Biochemist: The target is a glutathione S-transferase domain protein from Cyanobacteriota: MEAITMELLYRIAPVADVHAAKAQGYFESADLAAEGFIHCSFLHQVIGVSRRHYAGQQGLVLFSIDPAAVDCEIRVENTSGGTELYPHIYGRVPWAAVKQVYEDTYDQAGMFTLPVELR

The starting binder is a nanobody: QVQLQESGGGLEQPGGSLRLSCATSGVIFNIYRLGWYRQAPGKQRELVATFTSDGKTMYADFVEGRFTISRDNAKNTVYLQMNGLRPEDTAVYYCHALVYDSGEPLLLNYWGQGTQVTVSS

The predicted pose of the binder on its target:
């Protein structure tokens, strides 16, 4: 069984939201406001999340988060009734915690795909 | 709980070298990262170098090959060899561990007390 890597957390977001986060110094999202935490993914979960929750959407980028720079609770839990546990960040993500933003997130058919660097 | 204790900081001149040590102890489940961060006055704490769970290392871009992270599993100690020191490297250096506690379930950050590195200008 392949080991699950928990070294970085990943978030899919509209490019405009990432630009706003850089300008204001922190990332926040509608799910934080509505649910009290930001839904994130480990690397191996990113494509599945893109298909279940972001199908047909364009203008999305992927960014990685260094959990050592997050100043709030991170829980690894199942809140959606599936079989996997996902990382949830219970607060805003400081921009200092964003390690890299990936913009090469669509294939030629317009489907969300992992950036080349993460394959 | 994980306990981290740094040593090896001090005053050095530009171009000089220092070796930092971090002793680890306590009850540990699933250490996913073990390494070093630094914080200069008025700046945010930033990654320097870390081991990851897959046996690889990550270095910040500013390291530029000057620092090397290593470990001695028999002594439960991680090291940072710092060569080619610059005044910009002046900071408190912290040992860091990222641990998954499946019982809570939490990803937890553990930090040492820090050791001061000062590189004269």
């Amino acid at each position: 069984m392949e080991a699950i890597t928990m070294e970085l957390l990943y978030r899919i977001a509209p490019v405009a939201d990432v630009h706003a986060a850089k300008a204001q110094g922190y990332f926040e999202s509608a799910d934080l406001a509505a649910e009290g935490f930001i839904h994130c993914s480990f690397l191996h979960q990113v494509i599945g999340v893109s298909r279940r929750h972001y199908a047909g959407q364009q203008g999305l980028v992927l960014f990685s988060i260094d959990p050592a720079a997050v100043d709030c609770e991170i829980r690894v839990e199942n809140t959606s009734g599936g079989t996997e546990l996902y990382p949830h960040i219970y607060g805003r993500v400081p921009w200092a915690a964003v390690k890299q933003v990936y913009e090469d997130t669509y294939d030629q058919a317009g489907m969300f795909t992992l950036p080349v660097e993460l394959r | 709980q994980v306990q981290l204790q740094e040593s090896g900081g001090g005053l050095e001149q530009p171009g000089g070298s220092l070796r930092l040590s971090c002793a680890t102890s306590g009850v540990i489940f699933n250490i996913y990262r073990l390494g070093w961060y630094r914080q200069a006055p008025g700046k945010q704490r930033e990654l320097v170098a870390t081991f990851t769970s897959d046996g690889k290392t990550m270095y910040a871009d500013f390291v530029e090959g000057r620092f090397t992270i290593s470990r001695d599993n028999a002594k439960n100690t991680v090291y940072l060899q710092m060569n080619g020191l610059r005044p910009e490297d002046t900071a408190v250096y912290y040992c860091h561990a990222l641990v998954y506690d499946s019982g809570e379930p939490l990803l937890l950050n553990y930090w040492g007390q820090g050791t001061q590195v000062t590189v004269s200008s």

With both chains numbered sequentially, where do they meet?

Structural biologist: The binder's CDR1 and CDR2 face target Met6 and Glu7. CDR3 runs along the target's Ile74 to Val76 strand and, with the framework, covers helical Pro67 and Ala68. Every effect comes from comparing models, so structures and outcomes alike are computed, not measured.

Biochemist: The starting design is our first working design. Its CDR1 Arg33 forms a salt bridge with target Asp66, packs against Glu7 and hydrogen-bonds to that residue's backbone. How does Arg33 to Met rank?

Structural biologist: The working design is predicted to bind far more strongly. The variant has no reliable pose, probably because methionine supplies neither the charge nor the hydrogen bond.

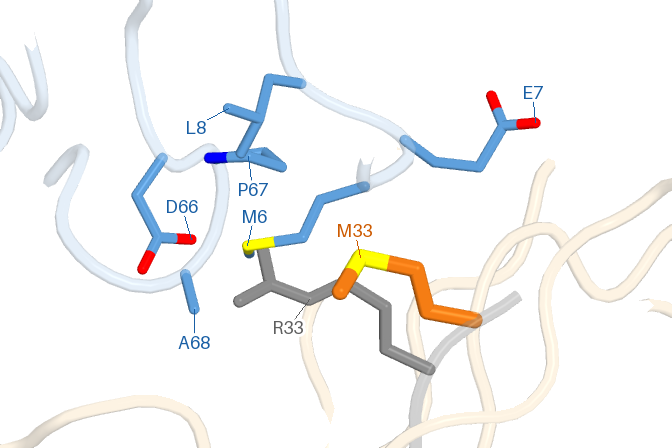
Arg33 to Met near target Glu7 and Asp66, with the old side chain gray, the new orange and target residues blue. Dashes in these pictures mark polar contacts in a single prediction; the text follows the consensus of the predictions, so the two can differ.

Biochemist: CDR3 Pro105 rests against target Val76, and their backbones hydrogen-bond. Does Pro105 to Gly make a stronger partner?

Structural biologist: Yes, a stronger predicted partner, and it becomes the working design. The backbone bond stays, although position 105 and binder Leu107 stop packing against Val76. Glycine's flexibility may ease the backbone pairing.

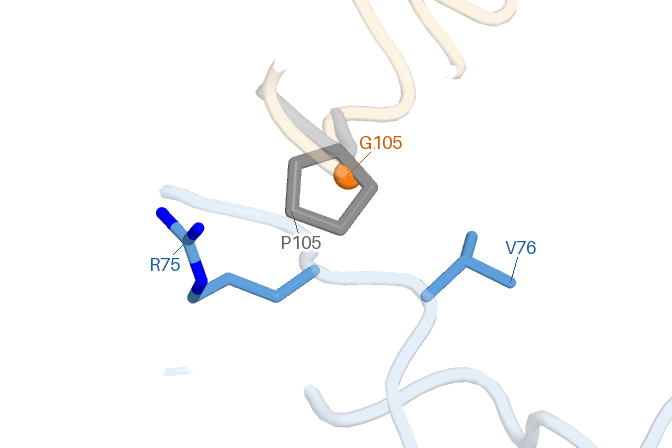
Pro105 to Gly beside target Arg75 and Val76.

Biochemist: CDR3 Tyr100 also leans on target Val76. How would you classify Tyr100 to Val?

Structural biologist: Strongly affinity-reducing in the prediction, with no dependable pose. Valine may be too short to replace the ring.

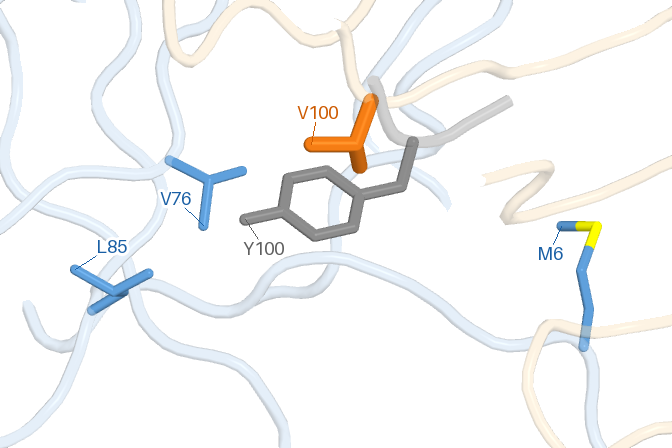
Tyr100 to Val near target Met6, Val76 and Leu85.

Biochemist: Does Tyr100 to Pro, at that same contact, retain, exceed or fall short of the working design's binding?

Structural biologist: It is predicted to fall far short, again without a clear placement. Both replacements remove a large aromatic surface, which is probably what matters.

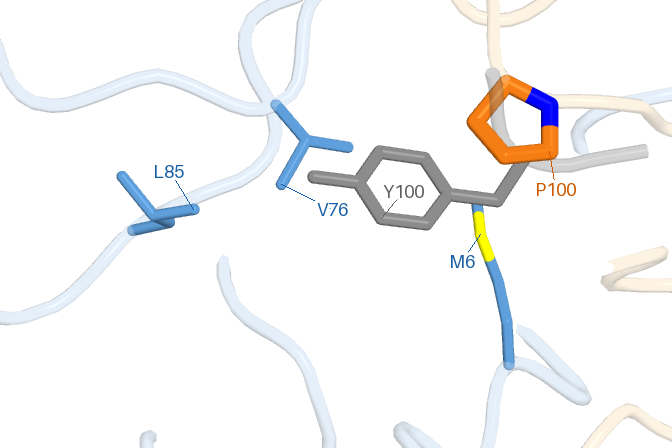
Tyr100 to Pro near target Met6, Val76 and Leu85.

Biochemist: Gly105 holds the backbone bond to target Val76. Which binds more strongly, Gly105 to Thr or the working design?

Structural biologist: The working design, as modelled. Threonine keeps the bond, and binder Tyr32, Met58 and Leu107 gain packing on target Phe42, Met6 and Val76, respectively. Those gains don't explain the decline; perhaps threonine, like proline, restricts the loop.

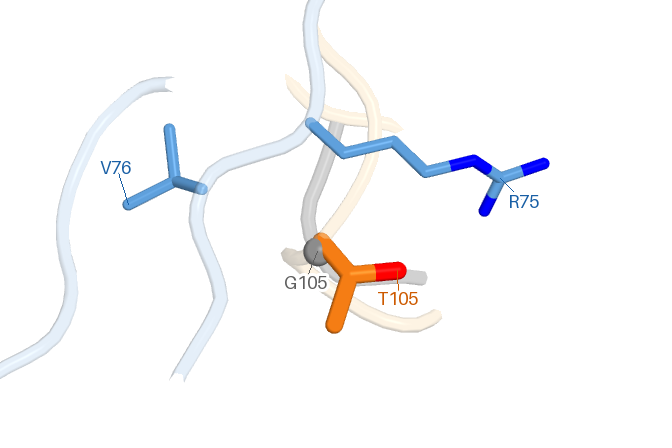
Gly105 to Thr beside target Arg75 and Val76.

Biochemist: CDR3 Leu106 lies against target Glu73 and Arg75. Is Leu106 to Tyr a stronger partner?

Structural biologist: No, a much weaker one by prediction. Tyrosine keeps the packing and hydrogen-bonds to both residues, while binder Ser53 gains a backbone bond to target Glu7. The contacts leave this loss unexplained.

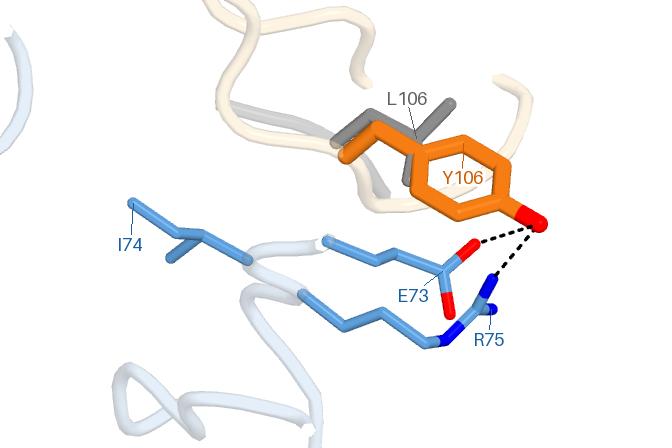
Leu106 to Tyr beside target Glu73, Ile74 and Arg75.

Biochemist: CDR3 Glu104 makes a backbone hydrogen bond to target Arg75. Is Glu104 to Phe affinity-enhancing, affinity-reducing or neutral?

Structural biologist: Roughly neutral in the models, so we keep glutamate. Phenylalanine makes no lasting target contact, suggesting this position contributes little.

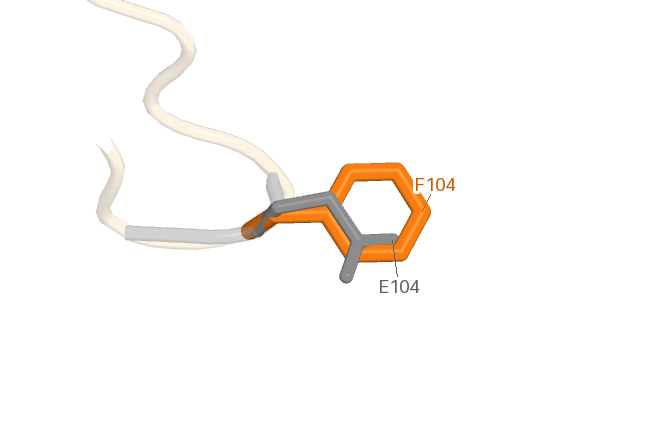
Glu104 to Phe, with no target residue close enough to draw.

Biochemist: CDR3 Asn109 hydrogen-bonds to the backbone of target Pro67. Does Asn109 to Phe retain binding?

Structural biologist: Its predicted binding falls far short, and its position is uncertain. The bulky ring cannot donate that hydrogen bond, a likely cause.

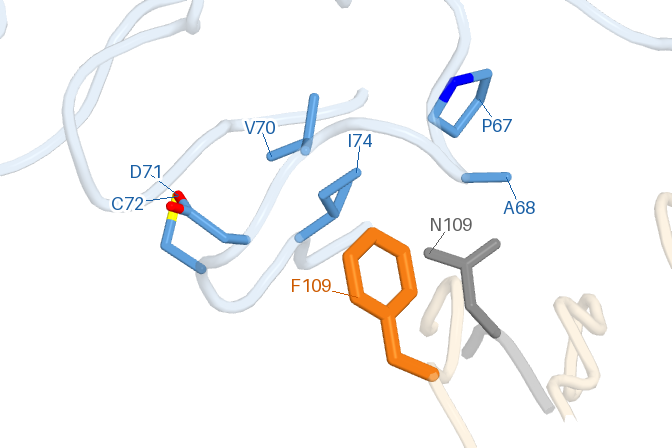
Asn109 to Phe near target Pro67, Ala68 and Val70.

Biochemist: CDR1 Tyr32 touches target Met6, Arg33 holds Glu7 and Asp66, and Leu107 packs and pairs backbones with Ile74. How do Tyr32 to Lys, Arg33 to Leu and Leu107 to Pro rank together?

Structural biologist: Far below the working design in predicted binding, with no trustworthy pose. Leucine cannot form the salt bridge and proline lacks a backbone NH, but this trial cannot separate the effects.

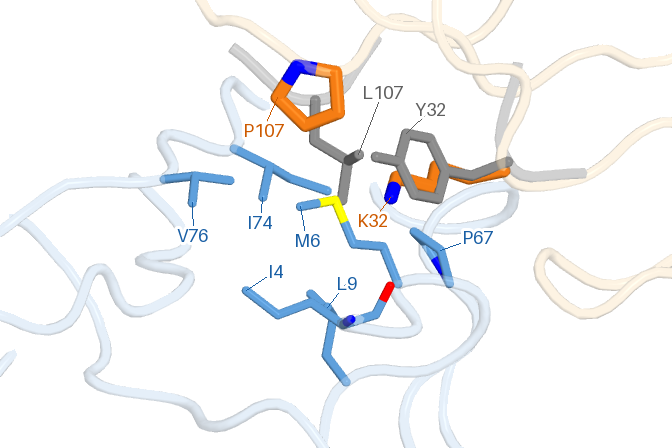
Leu107 to Pro and Tyr32 to Lys, laid onto the earlier pose near target Met6 and Ile74.

Biochemist: His96, in CDR3, sits against target Ala68. Does His96 to Trp make a stronger partner?

Structural biologist: No, a far weaker predicted one, without a settled pose. Tryptophan may be too large where the target helix comes so close.

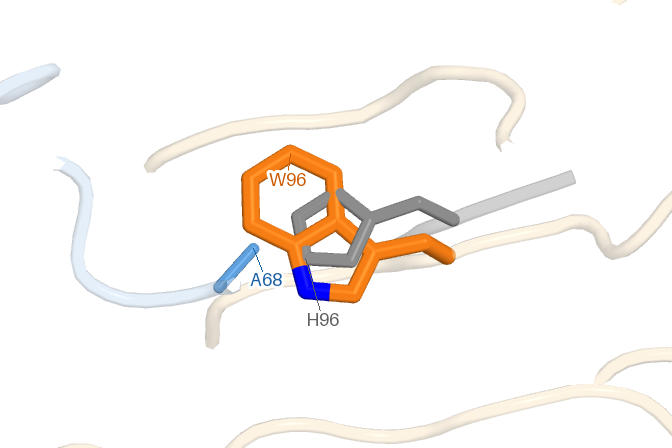
His96 to Trp beside target Ala68.

Biochemist: How would you classify Leu107 to Lys, at the contact with target Ile74?

Structural biologist: Sharply affinity-reducing, as computed, and no pose is convincing. Lysine could still pair backbones, so the likelier problem is a charge on a hydrophobic patch.

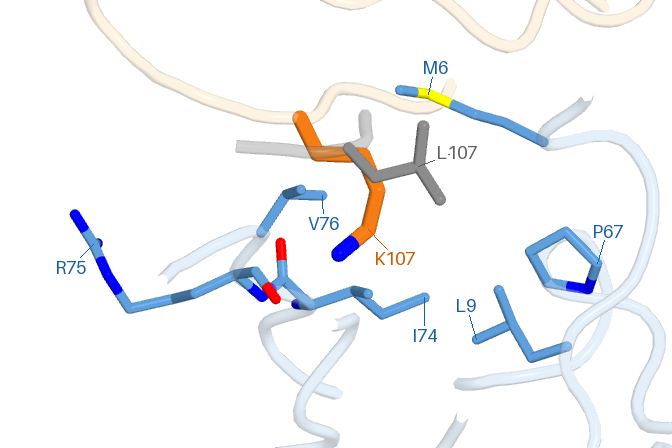
Leu107 to Lys, laid onto the earlier pose near target Leu9, Pro67 and Ile74.

Biochemist: CDR1 Phe29 has no steady contact, Tyr32 touches target Met6, and Leu107 meets Ile74. Do Phe29 to Asp, Tyr32 to Arg and Leu107 to Phe together match the working design?

Structural biologist: They fall short in the prediction. Phe107 keeps both Ile74 contacts and adds target Met6, Phe42 and Val76. Asp29 still makes no steady contact, Arg32 only grazes target Ile4 and Glu7, and Arg33 stops packing on Glu7. CDR1 may be disturbed, but no replacement is isolated.

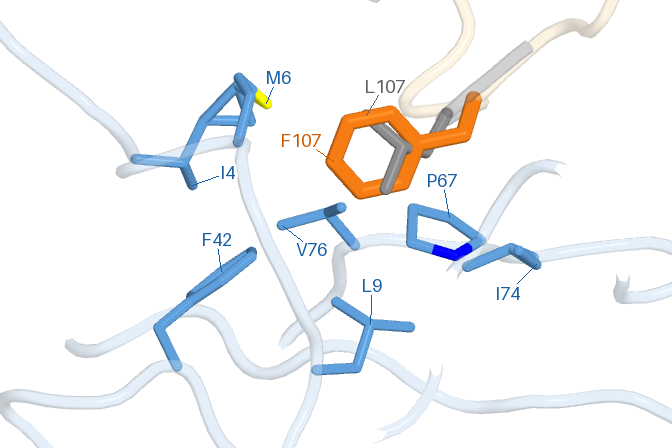
Leu107 to Phe among target Met6, Phe42, Ile74 and Val76.

Biochemist: CDR2 Ser53 brushes target Thr5 and Glu7, while Gly105 bonds to Val76 and Asn109 to Pro67. Rank the combination of Ser53 to Thr, Gly105 to Ala and Asn109 to His.

Structural biologist: The working design is expected to bind much more strongly. The variant cannot be placed reliably. Losing glycine's flexibility or asparagine's fit could each contribute.

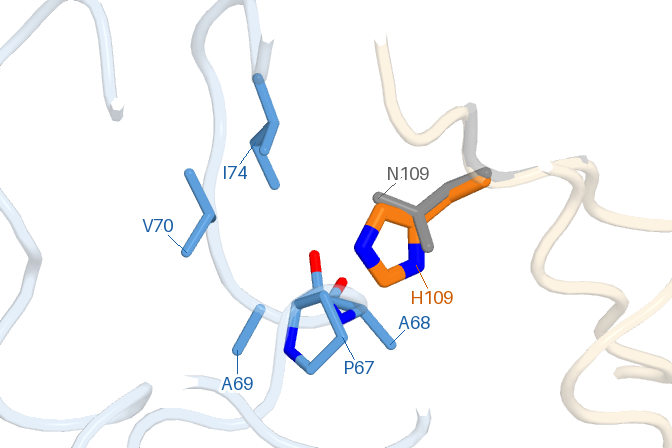
Asn109 to His, laid onto the earlier pose near target Pro67 and Ala68.

Biochemist: Does Tyr32 to Asp alone, at the contact with target Met6, give a stronger partner?

Structural biologist: Yes, by prediction, and it joins Gly105 in the working design. Aspartate still packs against Met6. The ring seems dispensable, but the contacts don't explain the gain.

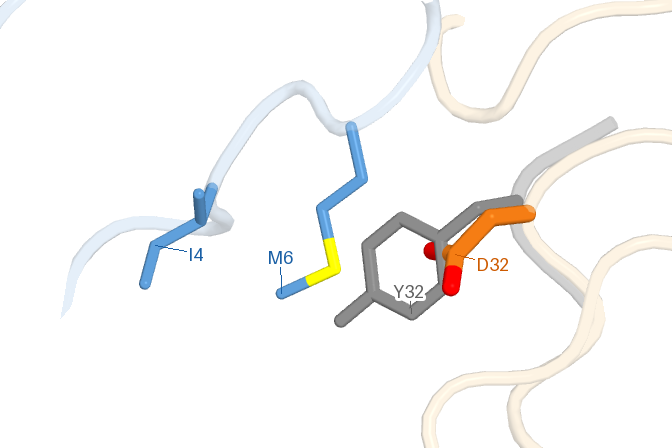
Tyr32 to Asp near target Ile4 and Met6.

Biochemist: How would you classify Leu106 to Pro, where leucine covers target Glu73 and Arg75?

Structural biologist: Affinity-reducing in the models. Proline only skims target Ile74 and Arg75. Binder Arg33 gains packing on target Pro67, but binder Glu104 now presses against the like-charged target Glu77. Lost packing and repulsion may both matter.

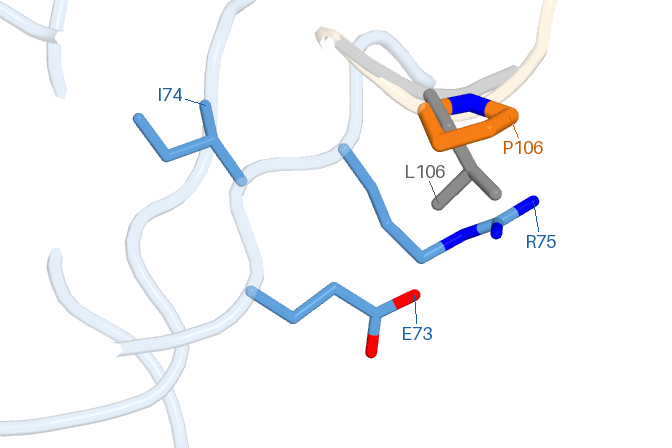
Leu106 to Pro beside target Glu73, Ile74 and Arg75.

Biochemist: Does Asn109 to Asp, at the bond to target Pro67, retain binding?

Structural biologist: It is predicted to fall far short, with no reliable pose. Aspartate is similar in size but, like phenylalanine, cannot donate a hydrogen bond to a backbone carbonyl, so the donor probably matters.

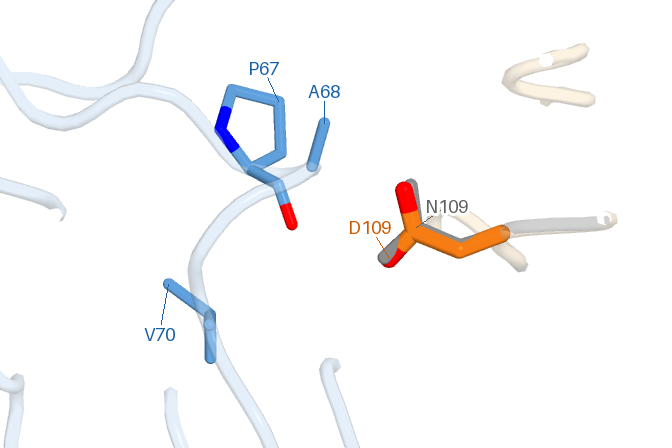
Asn109 to Asp, laid onto the earlier pose near target Pro67 and Ala68.

Biochemist: CDR3 Leu98 and Asn109 meet target Pro67, and Leu106 meets Glu73 and Arg75. How do Leu98 to Arg, Leu106 to Ile and Asn109 to Gly rank together?

Structural biologist: Far behind the working design in computed binding, with the placement unresolved. Losing the Asn109 donor fits earlier trials, though the other replacements may contribute.

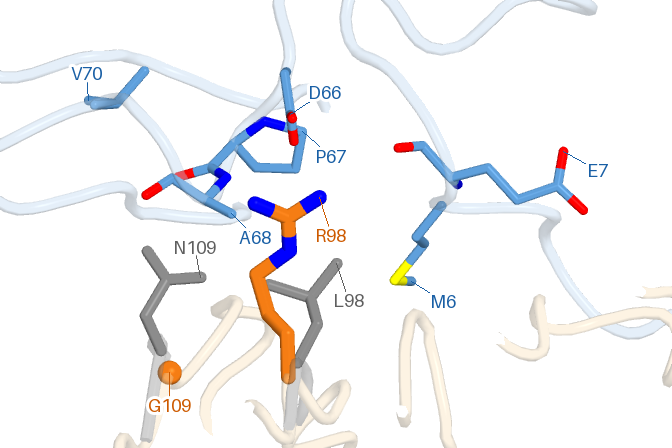
Leu98 to Arg and Asn109 to Gly, laid onto the earlier pose near target Asp66, Pro67 and Ala68.

Biochemist: Asp32 touches target Met6, CDR2 Thr52 packs against Glu7, and Ser53 brushes Ile4 through Glu7. Do Asp32 to Arg, Thr52 to Leu and Ser53 to Asn make a stronger partner?

Structural biologist: Yes, a stronger predicted partner, and all three are kept. Arg32 forms a salt bridge with target Glu7, Leu52 packs on Met6, and Asn53 grazes Glu7. Binder Arg33 gains target Met6 and Pro67, and binder Met58 gains Ile4, while Tyr100 loses a Met6 contact. Charge pairing and hydrophobic packing plausibly help, but the credit cannot be divided, and Arg32 made no such bridge in its earlier combination.

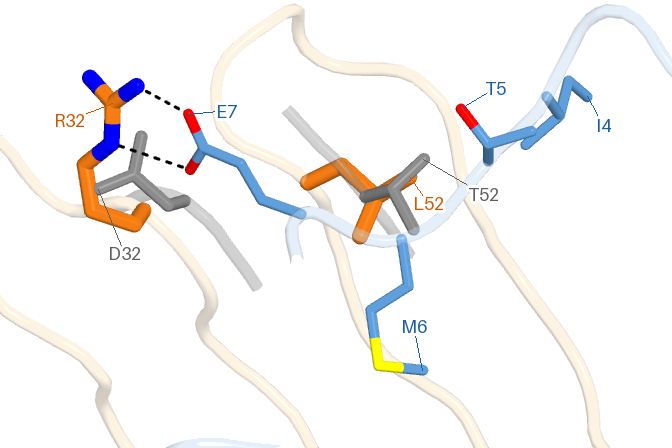
Thr52 to Leu and Asp32 to Arg near target Ile4, Thr5, Met6 and Glu7.

Biochemist: Which design is best overall?

Structural biologist: That one, carrying Arg32, Leu52, Asn53 and Gly105. It has a confidently modelled interface and is predicted to bind far better than the start: QVQLQESGGGLEQPGGSLRLSCATSGVIFNIRRLGWYRQAPGKQRELVATFLNDGKTMYADFVEGRFTISRDNAKNTVYLQMNGLRPEDTAVYYCHALVYDSGEGLLLNYWGQGTQVTVSS

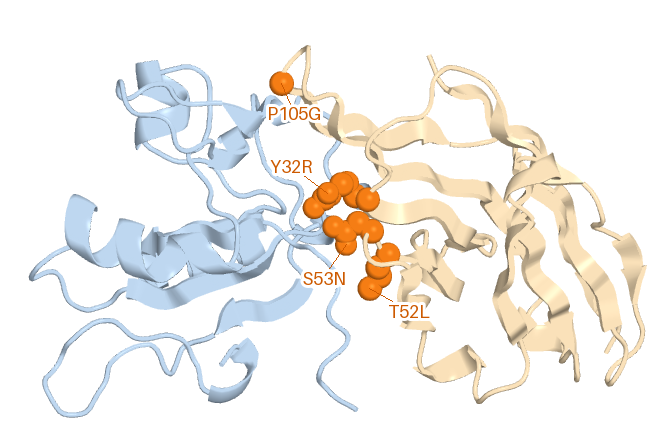
The whole final complex, target pale blue and binder pale orange, with side chains that differ from the start as orange spheres.

Biochemist: What does this target want from a binder?

Structural biologist: The predictions favor Arg33 against target Asp66 and Glu7, and a hydrogen-bond donor like Asn109 at the target's Pro67 backbone. Along the target strand, they favor backbone pairing through flexible Gly105 and hydrophobic Leu107, supported by Leu106 and aromatic Tyr100. Around target Met6 and Glu7, they favor Arg32, Leu52 and Asn53 as a set, while binder position 104 looks tolerant.

They disfavor removing the charge at binder position 33, small residues at 100, extra bulk at 96, lysine at 107, tyrosine or proline at 106, and losing the donor at 109. Extra contacts alone do not guarantee stronger predicted binding.